# Reshaping a minibinder for a Methanofollis metalloprotease

The target is a metalloprotease from Methanofollis, or possibly one domain of it.

Target sequence: MEGGDDAETRRVLAFLGAEWRLADRFSLPAEAFLPVFFSMRFGGAWSYAAEGLRAVSVVKKTTVYEDDGKGATIEEIYLLVDPEVLSEEGAVARLEKCGEEPERLLVVRPSRVQVRVRRGVRVLVDPARREVSAGEVAGDVLTFEGPEAFAVAHEMEHLEAREVSGRRLWEFRFV

Starting binder: GEEKMDVFDRILIVFSLVSKGLLDKDNLDYIRRISPNEFIIEDKNGNEVKVKAHVYEDYIYAIVETEDGEYEREIDRP

In silico complex, binder last:
């Protein structure tokens, strides 16, 4: 029997086939969905840049209740194609993990972010039903709050080629 | 002959590098394509790993440039 890596690779390739049908469905290049795939596989927000294409994925977890009262946790992955930040509100200091650094950095992030997109796609992942579905988001402006706003702000730093902001823990003063 | 790298090839490369310990999946969140056969993977701090790949019908030959050195990988292409 082949090892776990081979079996996982086959599952990934089968899933990618489904993702490419989604890209065709929305008339988007397949590479626009790379952030969505990595969010599904590895978690977290992702961004991708290429000539003429910018894409960000943002993950939101939601509990949905059915008519019979049973709840299920759904992952909503928002694909933002060619996003542009329109507004940022609030200033929340939070400790964020900083790549290879062993310590977290204190960063200041907006608590609410509005983003204009060329295209917005919401991908719903329902693990209880083993289903993935997608639909285009109405309108061209999306609003994110809390953790999702933090994620958008961070990924936009990549796309804008800005340095990751933050202060080191030793810049804090004990009181 | 040599083929154009597609999105599946990029994913296979990232998976291979993670499985070999050259990339830490918990710290990555950004990919930038710089040419048809080259892309950069960045971690959350902007540290970069550069990949140049030669894609053939049944395998990918990837040259990976990290801060620790240059590595080569042959990756099966189903």
């Amino acid at each position: 029997m082949e090892g776990g890596d081979d079996a996982e690779t086959r599952r990934v390739l089968a899933f990618l086939g489904a993702e490419w049908r989604l890209a065709d469905r929305f008339s988007l290049p397949a590479e626009a969905f790379l952030p969505v795939f990595f969010s599904m596989r590895f978690g977290g927000a992702w961004s991708y840049a290429a000539e003429g294409l910018r894409a960000v994925s943002v993950v939101k977890k939601t509990t949905v209740y059915e008519d019979d009262g049973k709840g299920a946790t759904i992952e909503e992955i928002y694909l933002l194609v060619d996003p542009e930040v329109l507004s940022e509100e609030g200033a929340v200091a939070r400790l964020e993990k900083c790549g290879e650094e062993p310590e977290r950095l204190l960063v200041v992030r907006p608590s609410r972010v509005q983003v204009r997109v060329r295209r917005g796609v919401r991908v719903l992942v329902d693990p209880a039903r083993r289903e993935v579905s997608a639909g285009e988001v109405a309108g061209d402006v999306l609003t994110f709050e809390g953790p999702e706003a933090f994620a958008v702000a961070h990924e936009m730093e990549h796309l804008e080629a800005r340095e990751v902001s933050g202060r080191r823990l030793w810049e804090f003063r004990f009181v | 002959g040599e083929e154009k790298m597609d999105v599946f090839d990029r994913i296979l490369i990232v998976f291979s590098l993670v499985s070999k310990g050259l990339l830490d999946k918990d710290n990555l969140d950004y990919i930038r394509r710089i040419s048809p056969n080259e892309f950069i993977i960045e971690d959350k701090n902007g540290n970069e790993v550069k990949v140049k790949a030669h894609v053939y019908e049944d395998y990918i030959y990837a040259i990976v440039e990290t801060e620790d050195g240059e590595y080569e990988r042959e990756i099966d292409r189903p």

All structures here are computed, as is every verdict on whether a swap strengthens, weakens or maintains binding; nothing is measured.

## The binder's first helix and the end of its first strand

The first variant puts leucine in place of the binder's Arg10, and it scores far above the starting design. Arginine, on the first helix, only grazes target Glu31, Leu34 and Tyr48, whereas leucine settles against target Leu34 and Phe38. A compact, nonpolar side chain probably suits this oily patch better than a long, charged one. This variant becomes the current lead.

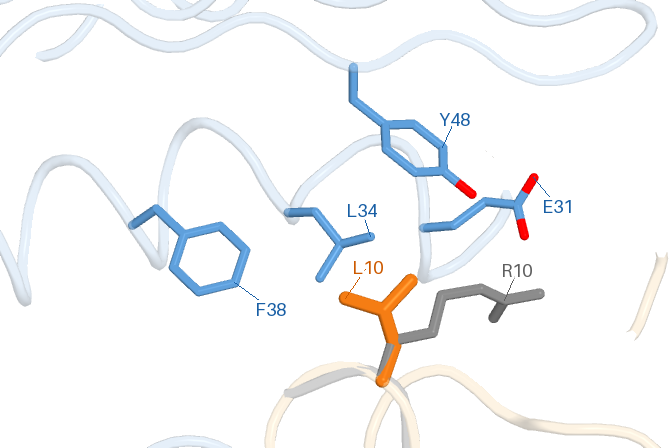
Leucine in place of Arg10 near target Glu31, Leu34, Phe38 and Tyr48, with the old side chain gray, the new one orange and target residues blue. These views use one predicted model apiece and draw its polar contacts as dashes; the text goes by what most predictions agree on, which may be fewer bonds.

Further along the helix come isoleucine in place of Val14, leucine in place of Phe15 and asparagine in place of Lys20. Together they score above the current lead. Position 14 stays against target Phe38. Leu15 keeps target Phe42 but trades Val12, Phe37 and Arg41 for Thr9, while position 20 has no lasting contact either way. Binder Val18 now meets target Phe42, and binder Asn45 lets go of target Cys98. The helix may fit the aromatic rings more snugly, though no single swap can be credited. All three carry forward.

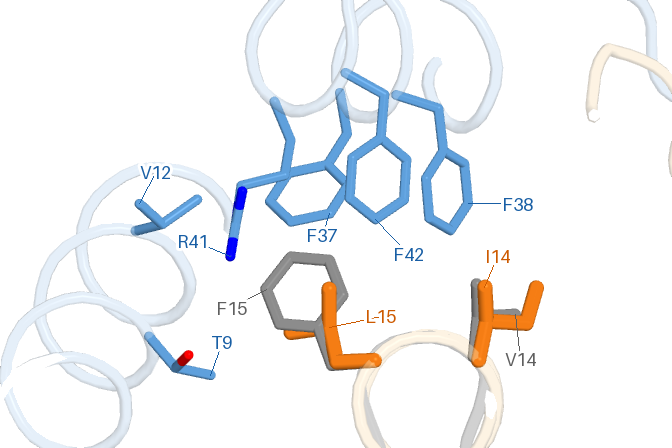
Leucine in place of Phe15 and isoleucine in place of Val14, with target Thr9, Phe37, Phe38 and Phe42.

With threonine in place of Asp6 and lysine in place of Arg33, the design scores above the current lead. Loop position 6 makes no lasting contact in either form. On the first strand, Lys33 keeps the backbone hydrogen bond to target Ala49 and the contacts with Tyr48 and Ala50, but loses arginine's salt bridge to target Glu31. The contacts do not explain the gain. Both swaps join the current lead.

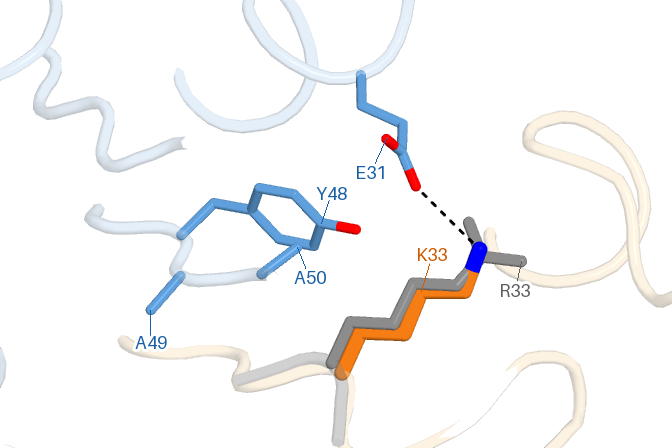
Lysine in place of Arg33, beside target Glu31, Tyr48, Ala49 and Ala50.

## The paired strand and the target's histidines

Glutamate in place of Asp29 scores below the current lead. Aspartate, on the first strand, pairs its backbone with target Ser47 and hydrogen-bonds to target His154 and His158, close to the like charge of Glu155. Glutamate keeps all of this, so its extra methylene group may simply be harder to fit into the same arrangement. Asp29 stays.

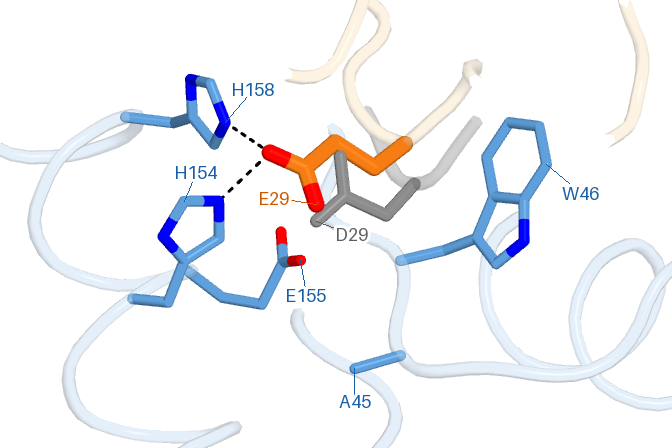
Glutamate in place of Asp29, with target His154, Glu155 and His158.

The next variant has tyrosine in place of Ile11, glycine in place of Leu12 and glutamine in place of Asp29. It scores far below the current lead and is dropped. Tyr11 adds target Val12 and Leu16 to its contacts, while Gly12 just brushes target Leu13. Gln29 keeps the backbone pairing but loses both histidine bonds, and binder Glu42 loses its own bond to target His158. Those losses could be responsible, as could glycine's tendency to loosen a helix.

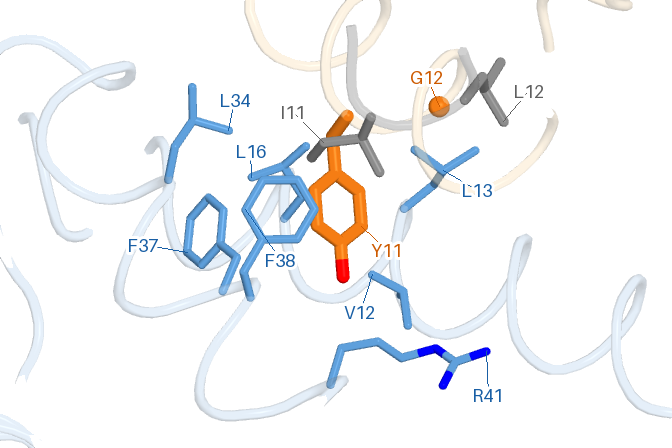
Tyrosine in place of Ile11 and glycine in place of Leu12, facing target Val12, Leu13, Leu16, Leu34 and Phe37.

Combining isoleucine in place of Val18, glutamate in place of Asp29 and lysine in place of Arg32 gives a design that scores far below the current lead. Ile18 still touches target Phe42, Glu29 retains the histidine bonds, and Lys32 rests more fully on target Ala49. Glutamate is unfavorable even alone, but these contacts leave the size of the drop unexplained. None of the swaps is kept.

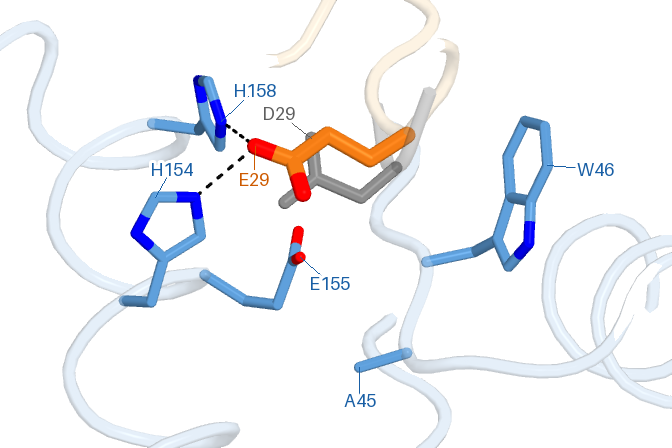
Glutamate in place of Asp29, shown among target Trp46, His154, Glu155 and His158.

Tyrosine in place of Asp29, as a lone swap, scores far below the current lead. The binder can no longer be placed reliably on the target, so its new contacts are unknown. A bulky, neutral ring plausibly cannot fit where the small carboxylate meets the histidines.

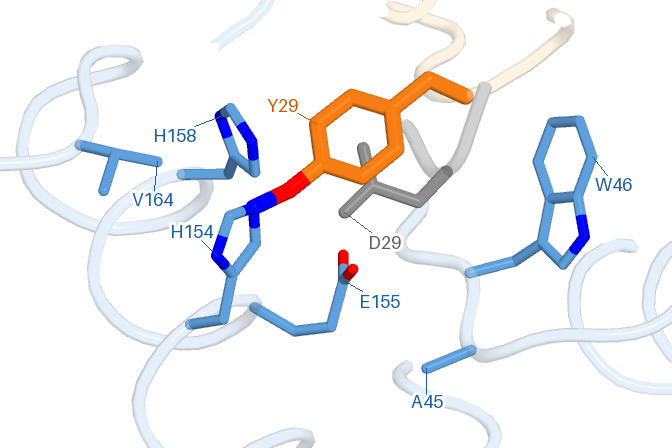
Tyrosine in place of Asp29, with target Trp46, His154, His158 and Val164.

A variant with arginine in place of Ile14 and proline in place of Ile31 scores far below the current lead. It yields no trustworthy bound structure. In the current lead, both isoleucines touch target Phe38, and Ile31 also lies against target Trp46 and Tyr48 while pairing its backbone with Ser47 and Ala49. Proline lacks the amide hydrogen that full pairing needs, and arginine brings charge to a nonpolar patch, so either could be at fault.

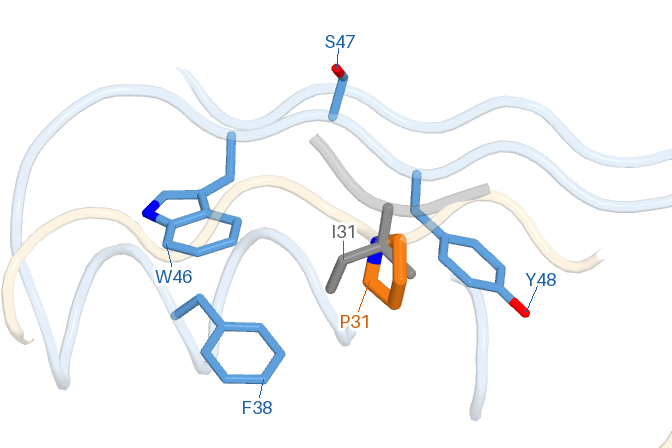
Proline in place of Ile31, with the variant laid onto the earlier design's pose beside target Phe38, Trp46, Ser47 and Tyr48.

## The start of the helix and the strand's neighbors

Leucine in place of Val7, glutamine in place of Lys25 and glutamine in place of Lys33 together score below the current lead. At the start of the helix, Leu7 gains target Leu16 and Ala30 but leaves Trp20. Gln25, in a loop, stays on target Phe42, and Gln33 adds a hydrogen bond to target Tyr48. Added contacts evidently do not guarantee better predicted binding, and the swaps are set aside.

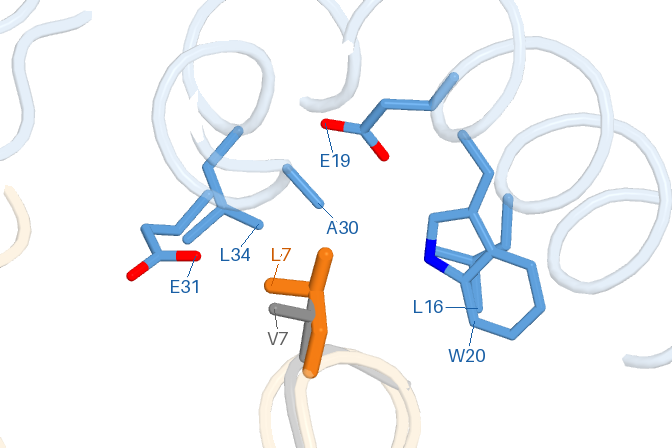
Leucine in place of Val7, near target Leu16, Trp20, Ala30, Glu31 and Leu34.

When leucine in place of Val7 comes with isoleucine in place of Phe8 and histidine in place of Tyr30, the variant scores about level with the current lead. Here Leu7 keeps target Trp20 and adds Ala30. Position 8 moves from target Leu13 and Leu16 to Trp20, and His30 gives up target Ala49 while forming hydrogen bonds to Ser47. Gains and losses may cancel, and the current lead is unchanged.

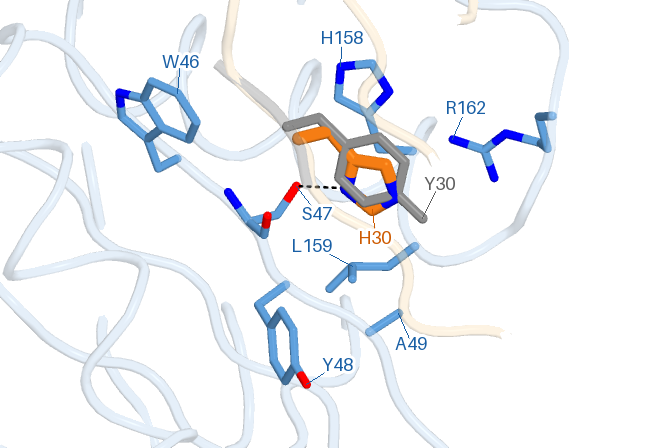
Histidine in place of Tyr30, with target Ser47, Ala49 and His158.

Three adjacent swaps follow: phenylalanine in place of Leu28, leucine in place of Asp29 and arginine in place of Tyr30. The result scores below the current lead and is not kept. Phe28 has only a glancing contact with target Trp46, which Leu29 now touches instead of the histidines. Arg30 takes over the bonds to target His154 and His158 and forms a salt bridge with Glu155, while binder Glu42 loses its bond to His158. Arginine may partly make up for the missing aspartate, but no variant tests it alone.

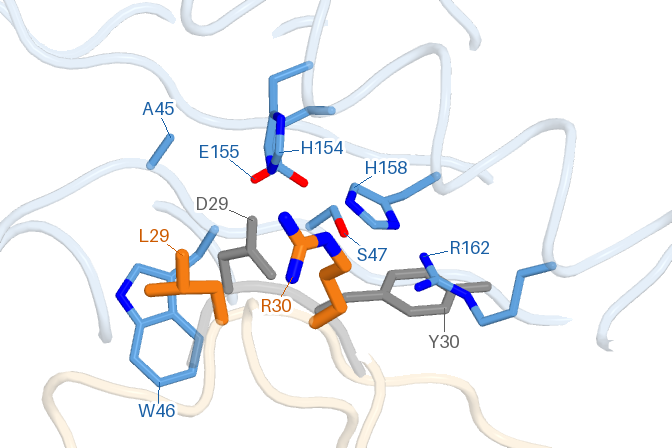
Arginine in place of Tyr30 and leucine in place of Asp29, near target Trp46, His154, Glu155 and His158.

On its own, isoleucine in place of Phe8 scores far below the current lead. The binder shifts on the target, taking position 8 from target Leu13 and Leu16 to Phe38 and Phe42. Binder Val7 loses target Trp20, and binder Glu42 loses target His158. The same swap is tolerated alongside Leu7 and His30, so its effect seems to depend on the rest of the sequence. Phe8 stays.

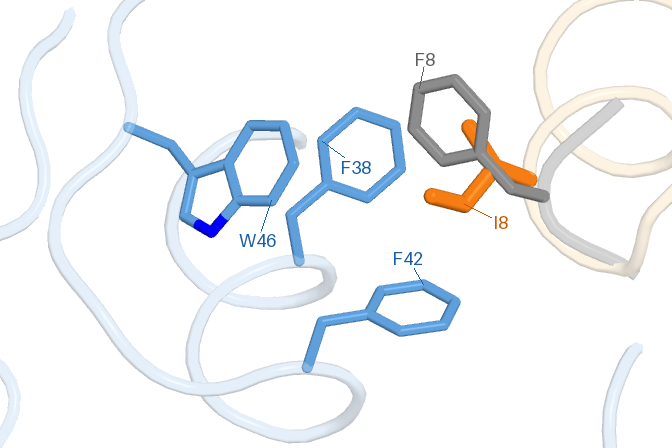
Isoleucine in place of Phe8, with the old binder laid onto the new pose near target Phe38, Phe42 and Trp46.

## The rim and the nonpolar core

Arginine in place of Ser16, paired with lysine in place of Glu42, scores far below the current lead. Arg16 gives a previously unengaged helix position a salt bridge to target Asp5. On the second strand, however, Lys42 merely skims target His158, where glutamate makes a hydrogen bond, and binder Asp29 sits less closely against target Glu155 and His158. The charge reversal is a plausible cause, though it is not isolated. Both swaps are dropped.

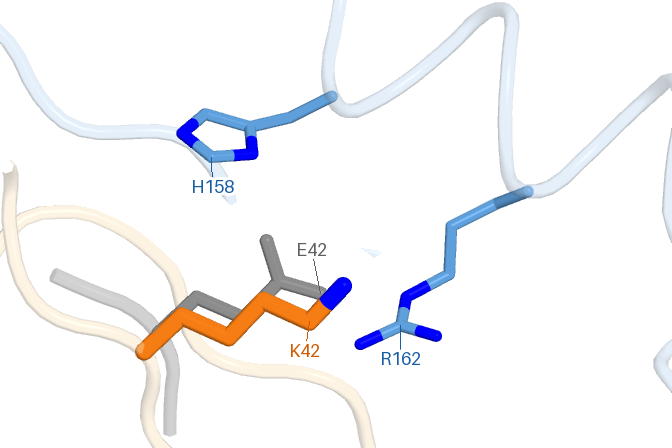
Lysine in place of Glu42, beside target His158 and Arg162.

With methionine in place of Ile11, the binder scores below the current lead. Methionine keeps target Leu34 and Phe37 and reaches Val12 and Leu16, but loses Phe38. The stiffer, branched isoleucine probably fills this central spot better than a flexible chain, and it is retained.

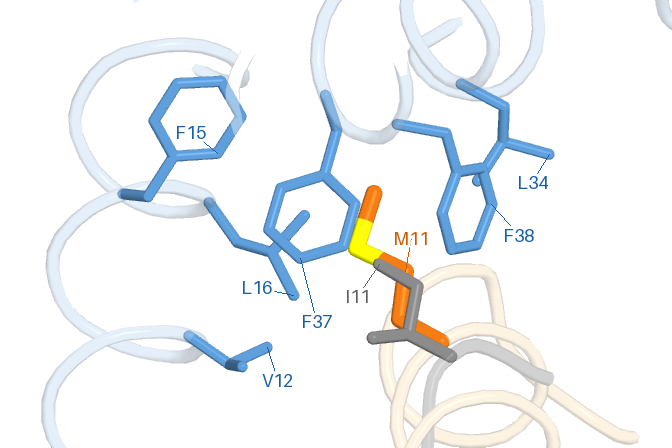
Methionine in place of Ile11, among target Val12, Leu16, Leu34, Phe37 and Phe38.

Another variant carries tyrosine in place of Val7, alanine in place of Leu28 and tyrosine in place of Ile31. It scores far below the current lead. Its placement is too uncertain to read contacts from. The tyrosines may crowd the sites that Val7 fills by target Trp20 and Ile31 fills by target Phe38, while alanine may be too short to cover target Trp46. None carries forward.

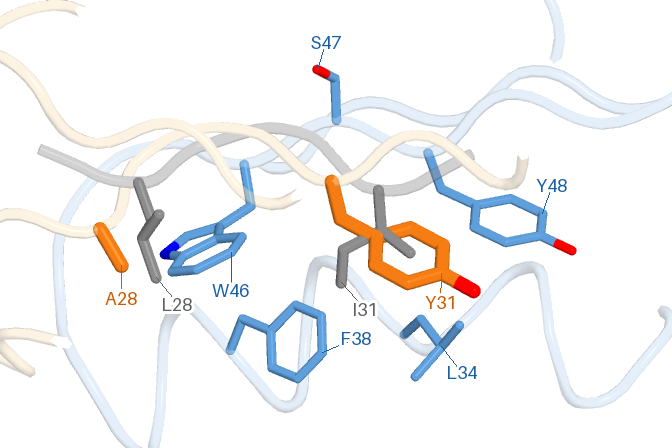
Tyrosine in place of Ile31 and alanine in place of Leu28, with target Phe38, Trp46 and Tyr48.

At the binder's C-terminus, isoleucine in place of Pro78 scores about the same as the current lead. Proline only brushes target Thr9, and isoleucine finds no lasting partner, while binder Phe8 exchanges target Leu13 for Trp20. The chain end appears to contribute little, and proline remains.

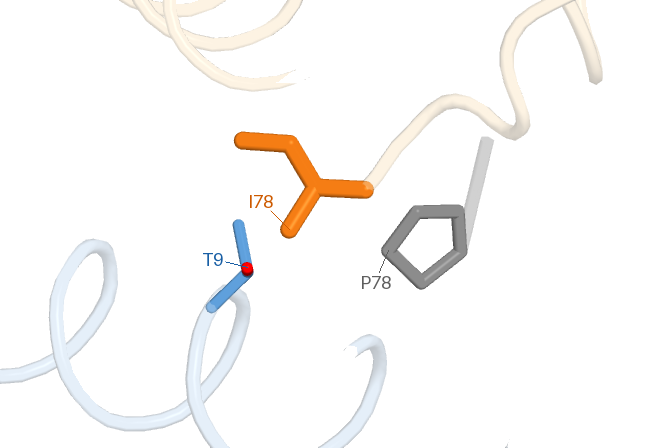
Isoleucine in place of Pro78, with target Thr9.

Proline in place of Val7, glutamate in place of Asp29 and serine in place of Lys50 together score far below the current lead. The binder shifts, although Pro7 still meets target Trp20, Glu31 and Leu34, and Glu29 keeps the histidine bonds. Position 50, on the third strand, has no lasting contact in either form. Proline's constrained backbone may add to the cost of glutamate, but the contacts do not settle this.

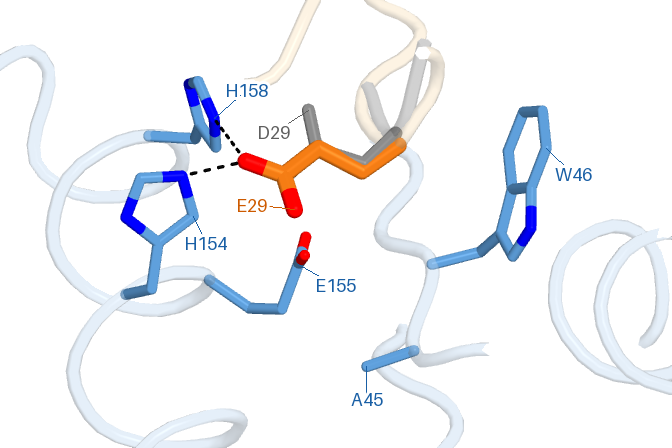
Glutamate in place of Asp29, near target Ala45, Trp46, His154, Glu155 and His158.

## The whole interface

The best design overall carries Thr6, Leu10, Ile14, Leu15, Asn20 and Lys33. It scores far above the starting binder, and its interface is predicted with confidence.

Final binder: GEEKMTVFDLILIILSLVSNGLLDKDNLDYIRKISPNEFIIEDKNGNEVKVKAHVYEDYIYAIVETEDGEYEREIDRP

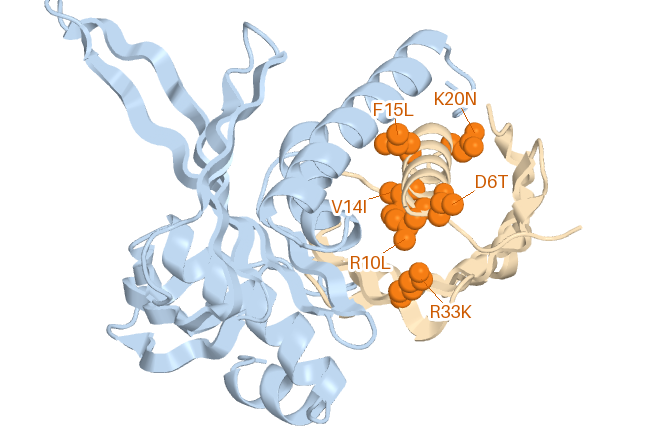
The final complex, with the target pale blue, the binder pale orange and side chains that differ from the start as orange spheres.

The predictions favor a binder helix with a continuous nonpolar face. Val7 and Phe8 cover target Leu13, Leu16 and Trp20. Leu10, Ile11 and Ile14 supply medium-sized, branched side chains for target Leu34, Phe37 and Phe38, while Leu15 and Val18 meet target Phe42. Leucine in place of Arg10 is the clearest single gain in predicted binding.

They also favor a strand that pairs with target Ser47 and Ala49, with binder Leu28 and Ile31 offering aliphatic side chains to the aromatic rings nearby, and Tyr30 and Lys33 lying along the target's strand. At the target's histidines, the preferred partners are acidic: the short Asp29, which outscores every replacement tried, and probably Glu42.

The computed outcomes argue against a longer or bulkier residue at binder position 29, methionine at 11 and isoleucine alone at 8. Less certainly, because the swaps come in combinations, they also discourage proline or tyrosine at 7 or 31, glycine within the helix and positive charge at 14 or 42.